Student: The target is the eukaryotic large ribosomal subunit protein uL6 alpha-beta domain-containing protein.

Its sequence is MKVINSQKKITIPEGVTAEVKSRSVKITGPRGTLSKSFNHLSMDINLIKDKNIIQLDVWFGNKAQIACIKTVSSHIENMITGVTKGFEYKMRFVYAHFPINVAVVDSGRTVEIRNFFGEKIVRRIELLNGITCVRSEKVKDEIVLSGNDLELLSQSCATIQLRSAIKYKDVRKFLDGIYVSERNVIETN

The starting minibinder is GEFDEIMEIFEEIEQALLEMIDEAIEKAQTDDPEEKKRNKAIVELLFELLQALKDLQHYVIEQHQ

In silico complex, binder last:
Amino acid sequence: MKVINSQKKITIPEGVTAEVKSRSVKITGPRGTLSKSFNHLSMDINLIKDKNIIQLDVWFGNKAQIACIKTVSSHIENMITGVTKGFEYKMRFVYAHFPINVAVVDSGRTVEIRNFFGEKIVRRIELLNGITCVRSEKVKDEIVLSGNDLELLSQSCATIQLRSAIKYKDVRKFLDGIYVSERNVIETN
Amino acid sequence: GEFDEIMEIFEEIEQALLEMIDEAIEKAQTDDPEEKKRNKAIVELLFELLQALKDLQHYVIEQHQ
């Protein structure tokens, strides 16, 4: 079943500027600039500059095409939040016999995992652009990653979690690892 | 064998716990302070369960050796 028009409007807050060219969206705010292309979707994306609104339109859409409106609007809203407030994920270490030792080096840009299952090899993960990490001051066995780009933040955390896994006999996974425990928008003072 | 089946069960339980943790983290991203507090407590409990499952898995592996 097709619907003549499905529409969603996203208000651009004060202090944020948006540029829309074809289906590419660029959002600039106090924390920086983010860009994302939606060229693969059958959707009109327009900037209504005098009202500071990004308008999404799907014409004669099926259920899947209409559902993409919510996904795209969420991406744009996350870009706005990212350049204004930023995002943070907290990750927690789980282990039995060998405490996982995590060092943060290169000014928060590289995470080093040591003593994973007693291994002497250091597992190094370089975080994606704009993503930084610190050790938690209050919580034992916790790191905090932060950045403006939620997708890159989520990917960096997924990489840490993937690289902190060991399989028993190639097919079974030990449960030791580093796992996401919180996802937050950074609060302003 | 039997050991392989047991290890597969650990992976299934782990996956279920991780899904529950992710859901609780998502629900904790609310402006309602009571709901946020409740879901953060659920995350704490689920991590305690994950640790216990982890300890049990290591015990089972050691007994198989």

Tutor: Every structure here is a computed model of binder and target together, so the binding outcomes are predictions, not measurements.

Student: What does Q57K in the binder do to affinity for the target?

Tutor: It is predicted to reduce it. Gln57, on the binder's second helix, hydrogen-bonds to the backbone of target loop residues Lys173 and Leu175 and rests against Phe174 and Leu175. With lysine, no reliable bound arrangement emerges. An amide can both donate and accept hydrogen bonds, which probably suits this stretch of backbone. The starting design remains the parent sequence, the one that receives further mutations.

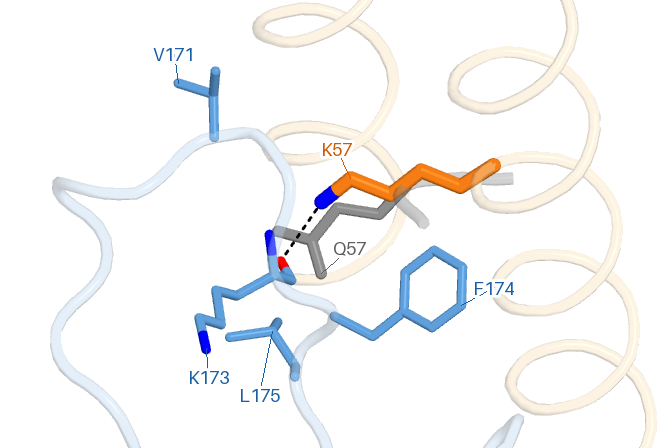
Q57K beside target Val171, Lys173, Phe174 and Leu175, with the old side chain gray, the new one orange and target residues blue. Here and below, any dashes link polar atoms that lie close in one sampled model; the description keeps to bonds found in a majority of the models.

Student: Suppose someone swaps in L18N+E44M+K54E. Is that an upgrade for binding?

Tutor: No, a large predicted downgrade. In the parent sequence, Leu18 lies against target Tyr179, while Glu44 and Lys54 form salt bridges with target Arg92 and Asp176. This candidate cannot be placed with confidence. Putting a negative charge near Asp176 may hurt, but so may either of the other mutations.

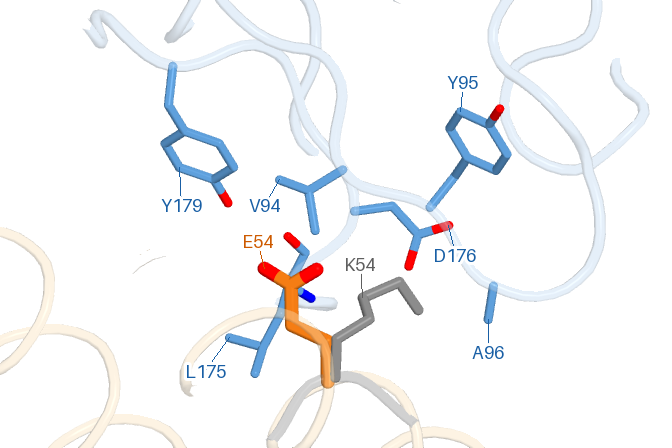
K54E laid onto the earlier design's pose, near target Val94, Ala96, Leu175 and Asp176.

Student: Will E11Y+H58Y let the binder engage the target more strongly?

Tutor: Yes, more strongly, according to the prediction. On the first helix, position 11 trades a hydrogen bond to the backbone of target Lys173 for packing against Lys173 and Leu175, and binder Glu8 gains a salt bridge to Lys173. On the second, Tyr58 meets target His97, whereas the original His58 contacts target Ala96, Phe117 and Asp176. The larger side chains plausibly cover these loops better, though neither can be credited alone. Both enter the parent sequence.

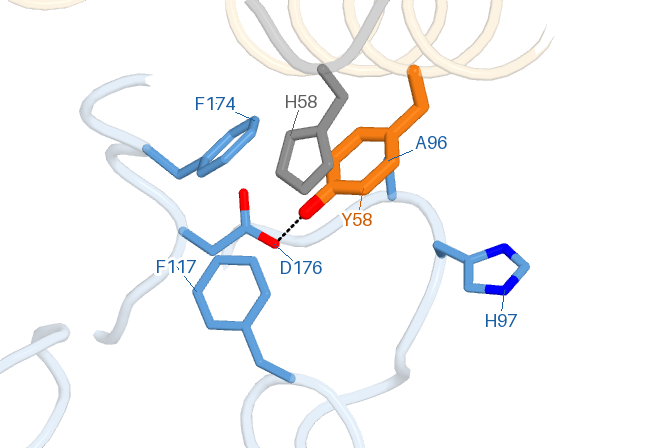
H58Y among target Ala96, His97, Phe117, Phe174 and Asp176.

Student: Would the binder bind better or worse after Y11K+I25R+E44L?

Tutor: Far worse in the prediction, with no convincing complex. The binder gives up the Tyr11 ring, the Glu44 salt bridge and Ile25, which lies along the target strand from Val180 to Arg183. The new positive charges would sit near target Lys173 and Arg183, so repulsion may contribute.

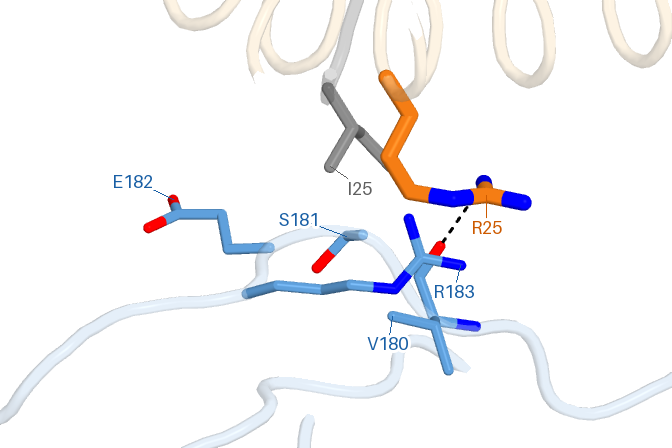
I25R beside target Val180, Ser181, Glu182 and Arg183.

Student: What happens to affinity with L18V+I25Q+F47V?

Tutor: Predicted affinity falls steeply, and the binder's placement becomes uncertain. Binder Phe47 spans target Arg92, Val94, Tyr179 and Ser181 across two strands, Leu18 covers target Leu175 and Tyr179, and Ile25 extends that packing along the strand. Shrinking two of these side chains and making the third polar probably removes too much nonpolar contact.

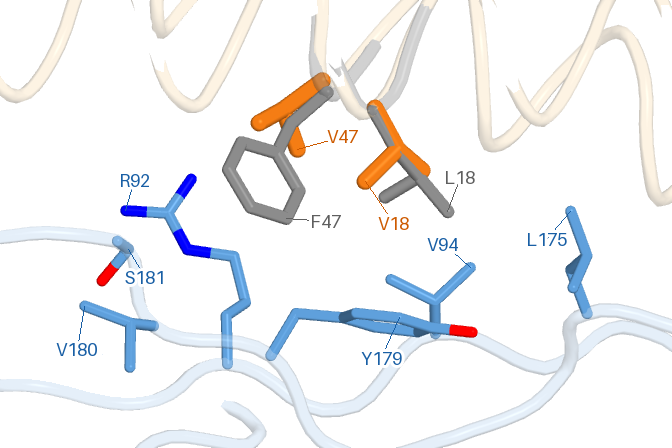
F47V+L18V laid onto the earlier design's pose, near target Arg92, Val94, Leu175, Tyr179 and Ser181.

Student: Would swapping in Q29K be an upgrade?

Tutor: No, a computed downgrade. Glutamine and lysine both lean on target Arg183 from the first helix, and the candidate even gains contacts elsewhere, including a salt bridge from binder Asp22 to Arg183. The contacts don't explain the loss, although a lysine beside an arginine could be unfavorable.

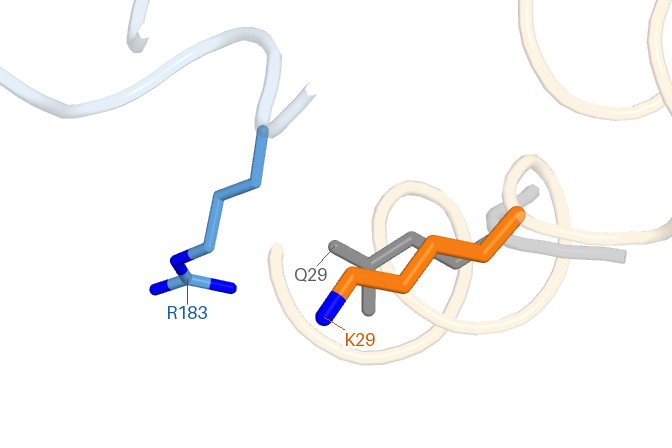
Q29K next to target Arg183.

Student: Does L18P+Q29V+F47V make the binder hold on more strongly?

Tutor: No, it is expected to hold far less strongly, and no trustworthy pose appears. The mutations remove Leu18 and Phe47 from around target Tyr179, and Gln29 from target Arg183. Proline also lacks the backbone hydrogen that helical hydrogen bonding needs, so it may distort the first helix.

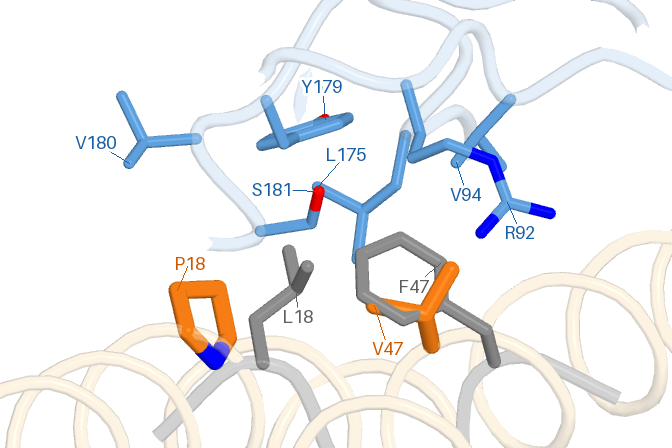
F47V+L18P with target Arg92, Val94, Leu175, Tyr179 and Ser181.

Student: Is binding better or worse after Y11L+E26V+D55L?

Tutor: Worse, as modelled. Leu11 still meets target Lys173 and Leu175, and Leu55 sits against target Ala96, which aspartate only grazes. But two salt bridges disappear, from binder Glu26 to target Arg183 and from binder Glu8 to target Lys173. The added nonpolar contact apparently cannot make up for the combined changes.

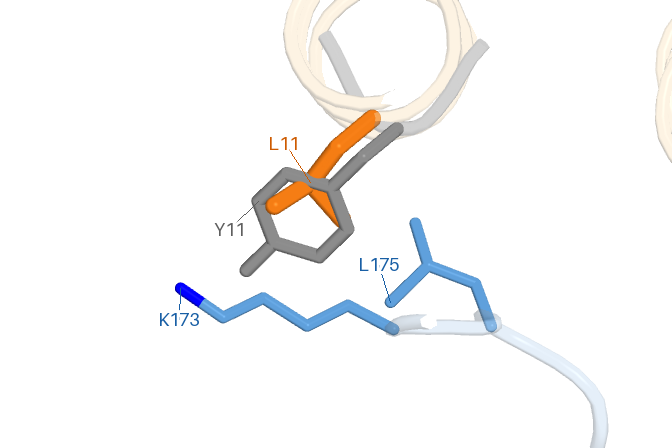
Y11L beside target Lys173 and Leu175.

Student: How does E14G+I25V+D55K affect affinity?

Tutor: It raises predicted affinity, and all three mutations join the parent sequence. Val25 keeps isoleucine's contacts with target Ser181, Glu182 and Arg183 but no longer reaches Val180. Binder positions 14 and 55 merely brush target Leu175 and Ala96, before and after. The contacts offer no clear reason for the gain, or any sign of which mutation supplies it.

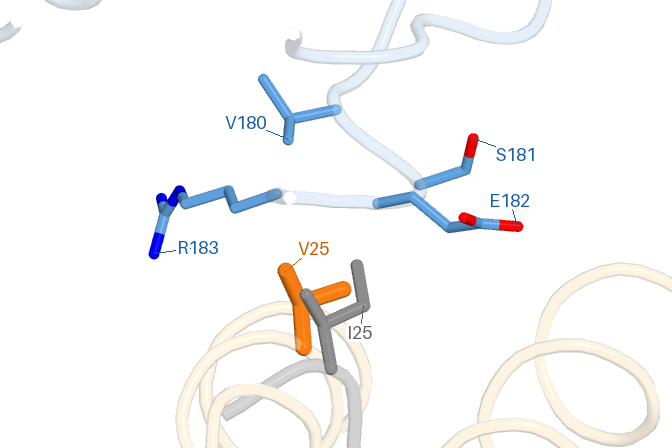
I25V along target Val180, Ser181, Glu182 and Arg183.

Student: Say D4E goes in. Is that an upgrade?

Tutor: No, the prediction is more of a wash. Neither acidic side chain makes a lasting target contact from this early position in the first helix, so an extra methylene group probably matters little. The parent sequence keeps Asp4.

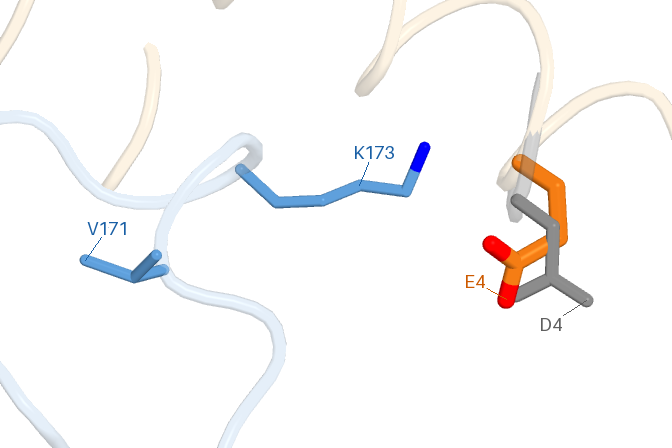
D4E shown with target Val171 and Lys173.

Student: Will D4E+Q15L+L18R strengthen the binder's hold?

Tutor: No, the modelled hold is weaker. Binder position 15 goes from skimming target Leu175 to packing against Phe174, and Arg18 reaches Phe174 while keeping leucine's contact with Tyr179. Meanwhile, binder Glu8 and Tyr11 lose target Lys173, and Phe3 loses target Arg172. Since D4E alone is neutral, the other two mutations are the likelier cause, perhaps by shifting the helix against the loop.

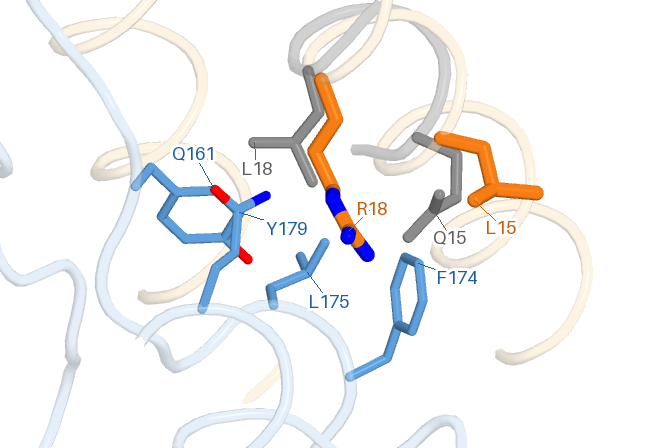
L18R+Q15L near target Gln161, Phe174, Leu175 and Tyr179.

Student: Would the binder bind better or worse after V25M?

Tutor: Far worse, by the prediction. Methionine reaches target Val180 but gives up valine's contact with Arg183. Binder Gln29 also loses Arg183, and Tyr11 loses target Leu175. Valine and isoleucine both branch close to the backbone, and that compact shape may seat against this strand better than a long, flexible chain.

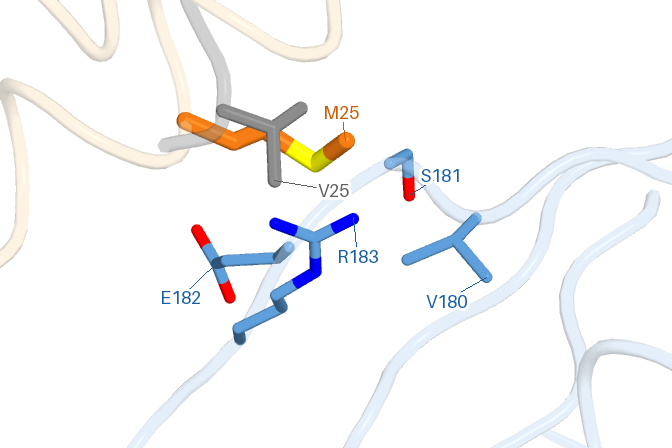
V25M against target Val180, Ser181, Glu182 and Arg183.

Student: What does F47Q do to affinity?

Tutor: It sharply reduces computed affinity, leaving no dependable pose. Glutamine presumably cannot replace the broad ring lying across target Arg92, Val94, Tyr179 and Ser181. This single mutation isolates the importance of binder Phe47 and fits the results of both candidates containing F47V.

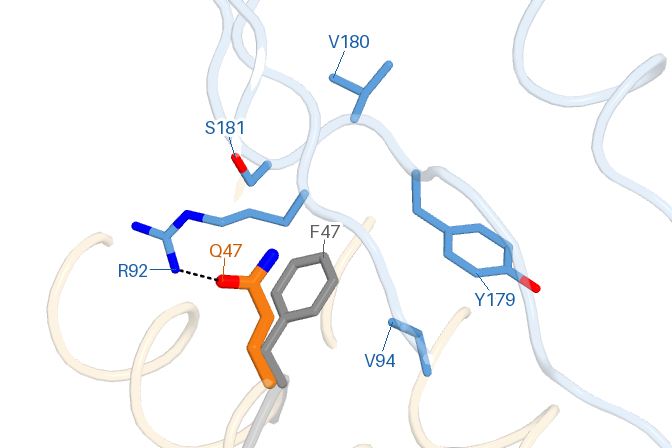
F47Q among target Arg92, Val94, Tyr179, Val180 and Ser181.

Student: Suppose the candidate carries L50I+K54R+Q57I. Does that improve binding?

Tutor: No, it is a predicted step down. Ile50 hardly reaches target Val94, whereas leucine sits against Val94 and Leu175. Arg54 keeps the salt bridge to target Asp176 and adds a hydrogen bond to the Arg172 backbone. Ile57 touches target Val171 but cannot make glutamine's hydrogen bond to Lys173, which binder Glu8 and Tyr11 also let go. That echoes Q57K, though any of the three mutations may share the blame.

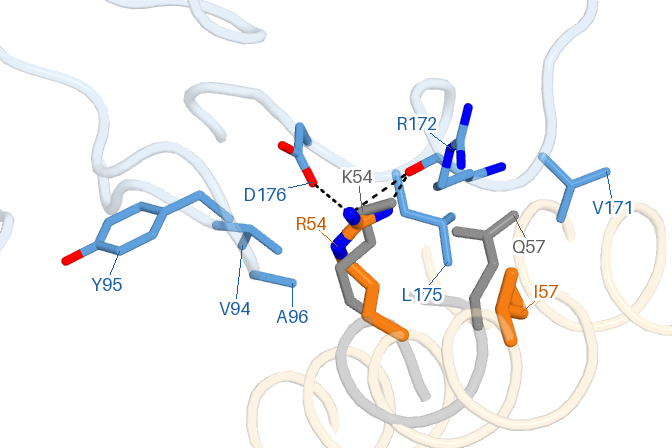
K54R+Q57I near target Ala96, Val171, Arg172, Leu175 and Asp176.

Student: Does the binder engage more strongly with E26Q?

Tutor: No, about as strongly in the model. Glu26 forms a salt bridge with target Arg183, while glutamine makes only glancing contact. That bridge seems dispensable, so its loss alone is unlikely to explain the earlier candidate containing E26V. The parent sequence stays as it is.

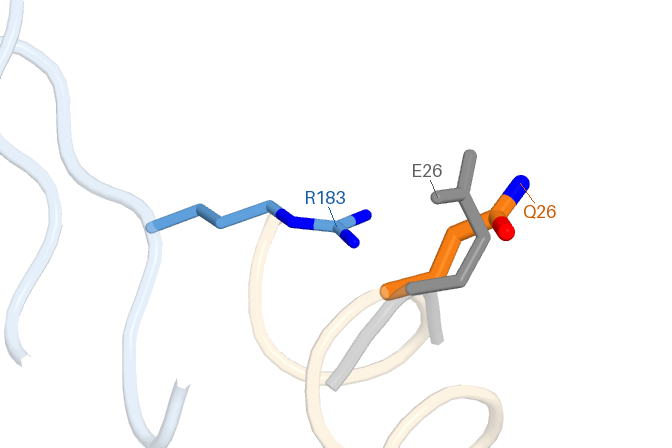
E26Q beside target Arg183.

Student: And after I61Y, is binding better or worse?

Tutor: Better, the prediction says. Tyr61, late in the second helix, rests on target Phe174 as isoleucine does. Binder Met7 now meets Phe174 too, and Gln15 settles against target Leu175. An aromatic partner for Phe174 may help both helices close around this loop. I61Y joins the parent sequence.

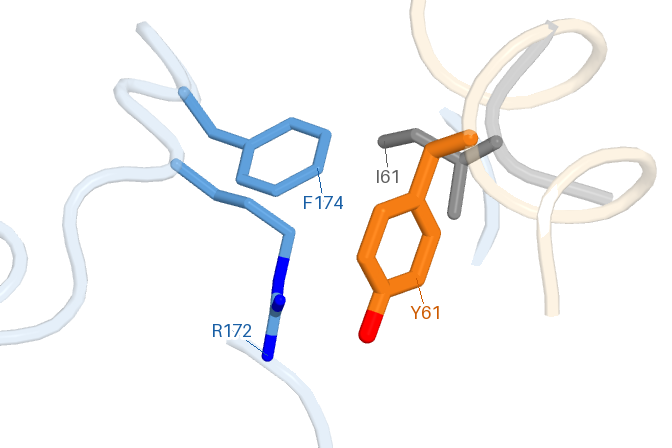
I61Y with target Arg172 and Phe174.

Student: What is the effect of K54Q on affinity?

Tutor: It is predicted to raise it. Lysine's salt bridge to target Asp176 becomes a hydrogen bond, and Gln54 lies against Ala96 as well as Leu175. Binder Lys55, Tyr58 and Tyr61 gain contacts with target Ala96, Phe174 and Val171, respectively. The shorter, neutral side chain may let the helix fit more closely while still offering Asp176 a hydrogen bond donor, which glutamate would not. The parent sequence takes K54Q.

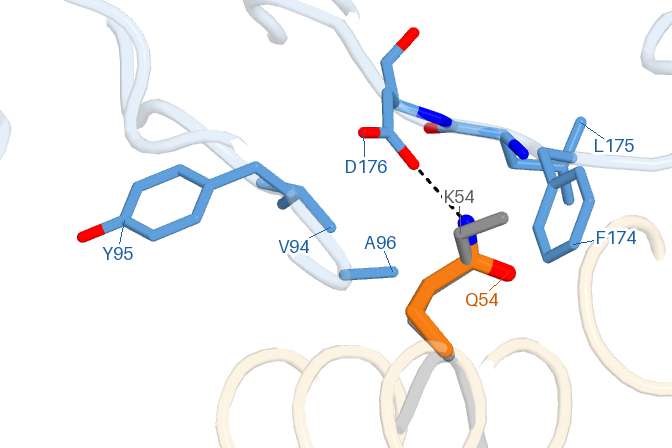
K54Q among target Val94, Tyr95, Ala96, Phe174, Leu175 and Asp176.

Student: If K40R is swapped in, is that an upgrade?

Tutor: No, expected binding is about the same. Either residue on the second helix forms a salt bridge with target Glu182. Arginine adds a hydrogen bond to target Asn184, and binder Gln54 gains one to the Leu175 backbone, but these bring no evident benefit. Lys40 stays.

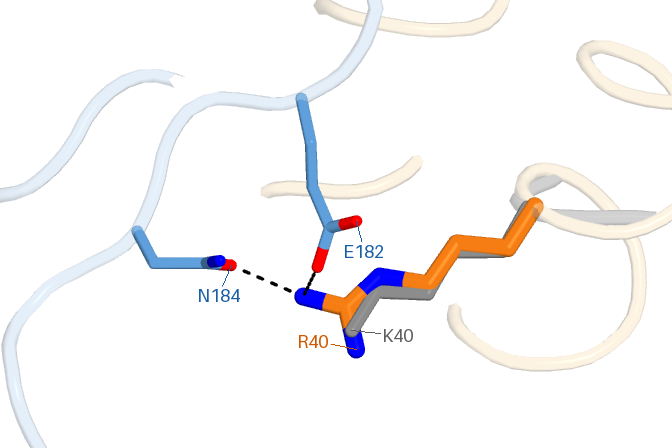
K40R beside target Glu182 and Asn184.

Student: Which design comes out best overall?

Tutor: The one carrying E11Y+E14G+I25V+K54Q+D55K+H58Y+I61Y. It is predicted to bind far better than the start, and its interface is modelled with confidence.

Its sequence is GEFDEIMEIFYEIGQALLEMIDEAVEKAQTDDPEEKKRNKAIVELLFELLQALQKLQYYVYEQHQ

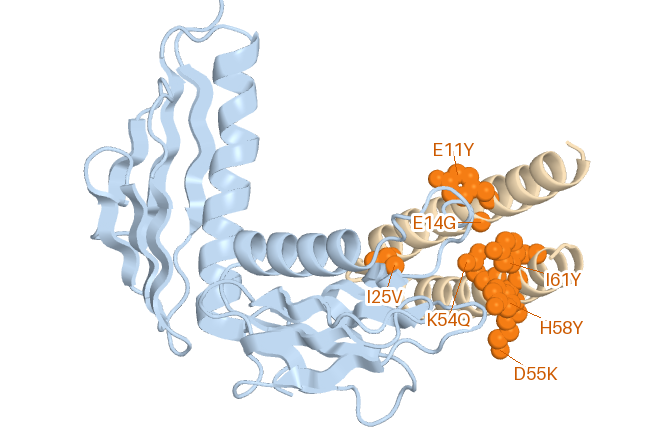
The whole final complex, with the target pale blue, the binder pale orange and side chains that differ from the start as orange spheres.

Student: So what does this target want from a binder?

Tutor: On the target's strands, the predictions favor well-fitted nonpolar side chains: aromatic Phe47 across Arg92, Val94, Tyr179 and Ser181, and a compact, branched residue at binder position 25. Leu18 against target Tyr179 also looks useful, though that evidence comes only from combined mutations.

At the target's loops, they favor tyrosines and neutral amides. Binder Tyr61 covers Val171 and Phe174, while Tyr11 and Tyr58, introduced as a pair, cover Lys173 and Leu175 on one side and Ala96, His97 and Phe174 on the other. Binder Gln54 hydrogen-bonds to Asp176, and Gln57 to the Lys173 backbone.

The predictions argue against losing the ring at binder position 47, placing a long side chain at 25, or putting lysine at 29 or 57. They also suggest judging each salt bridge individually, since the one from position 26 can go at little cost and the one from 54 is better replaced by glutamine's hydrogen bond.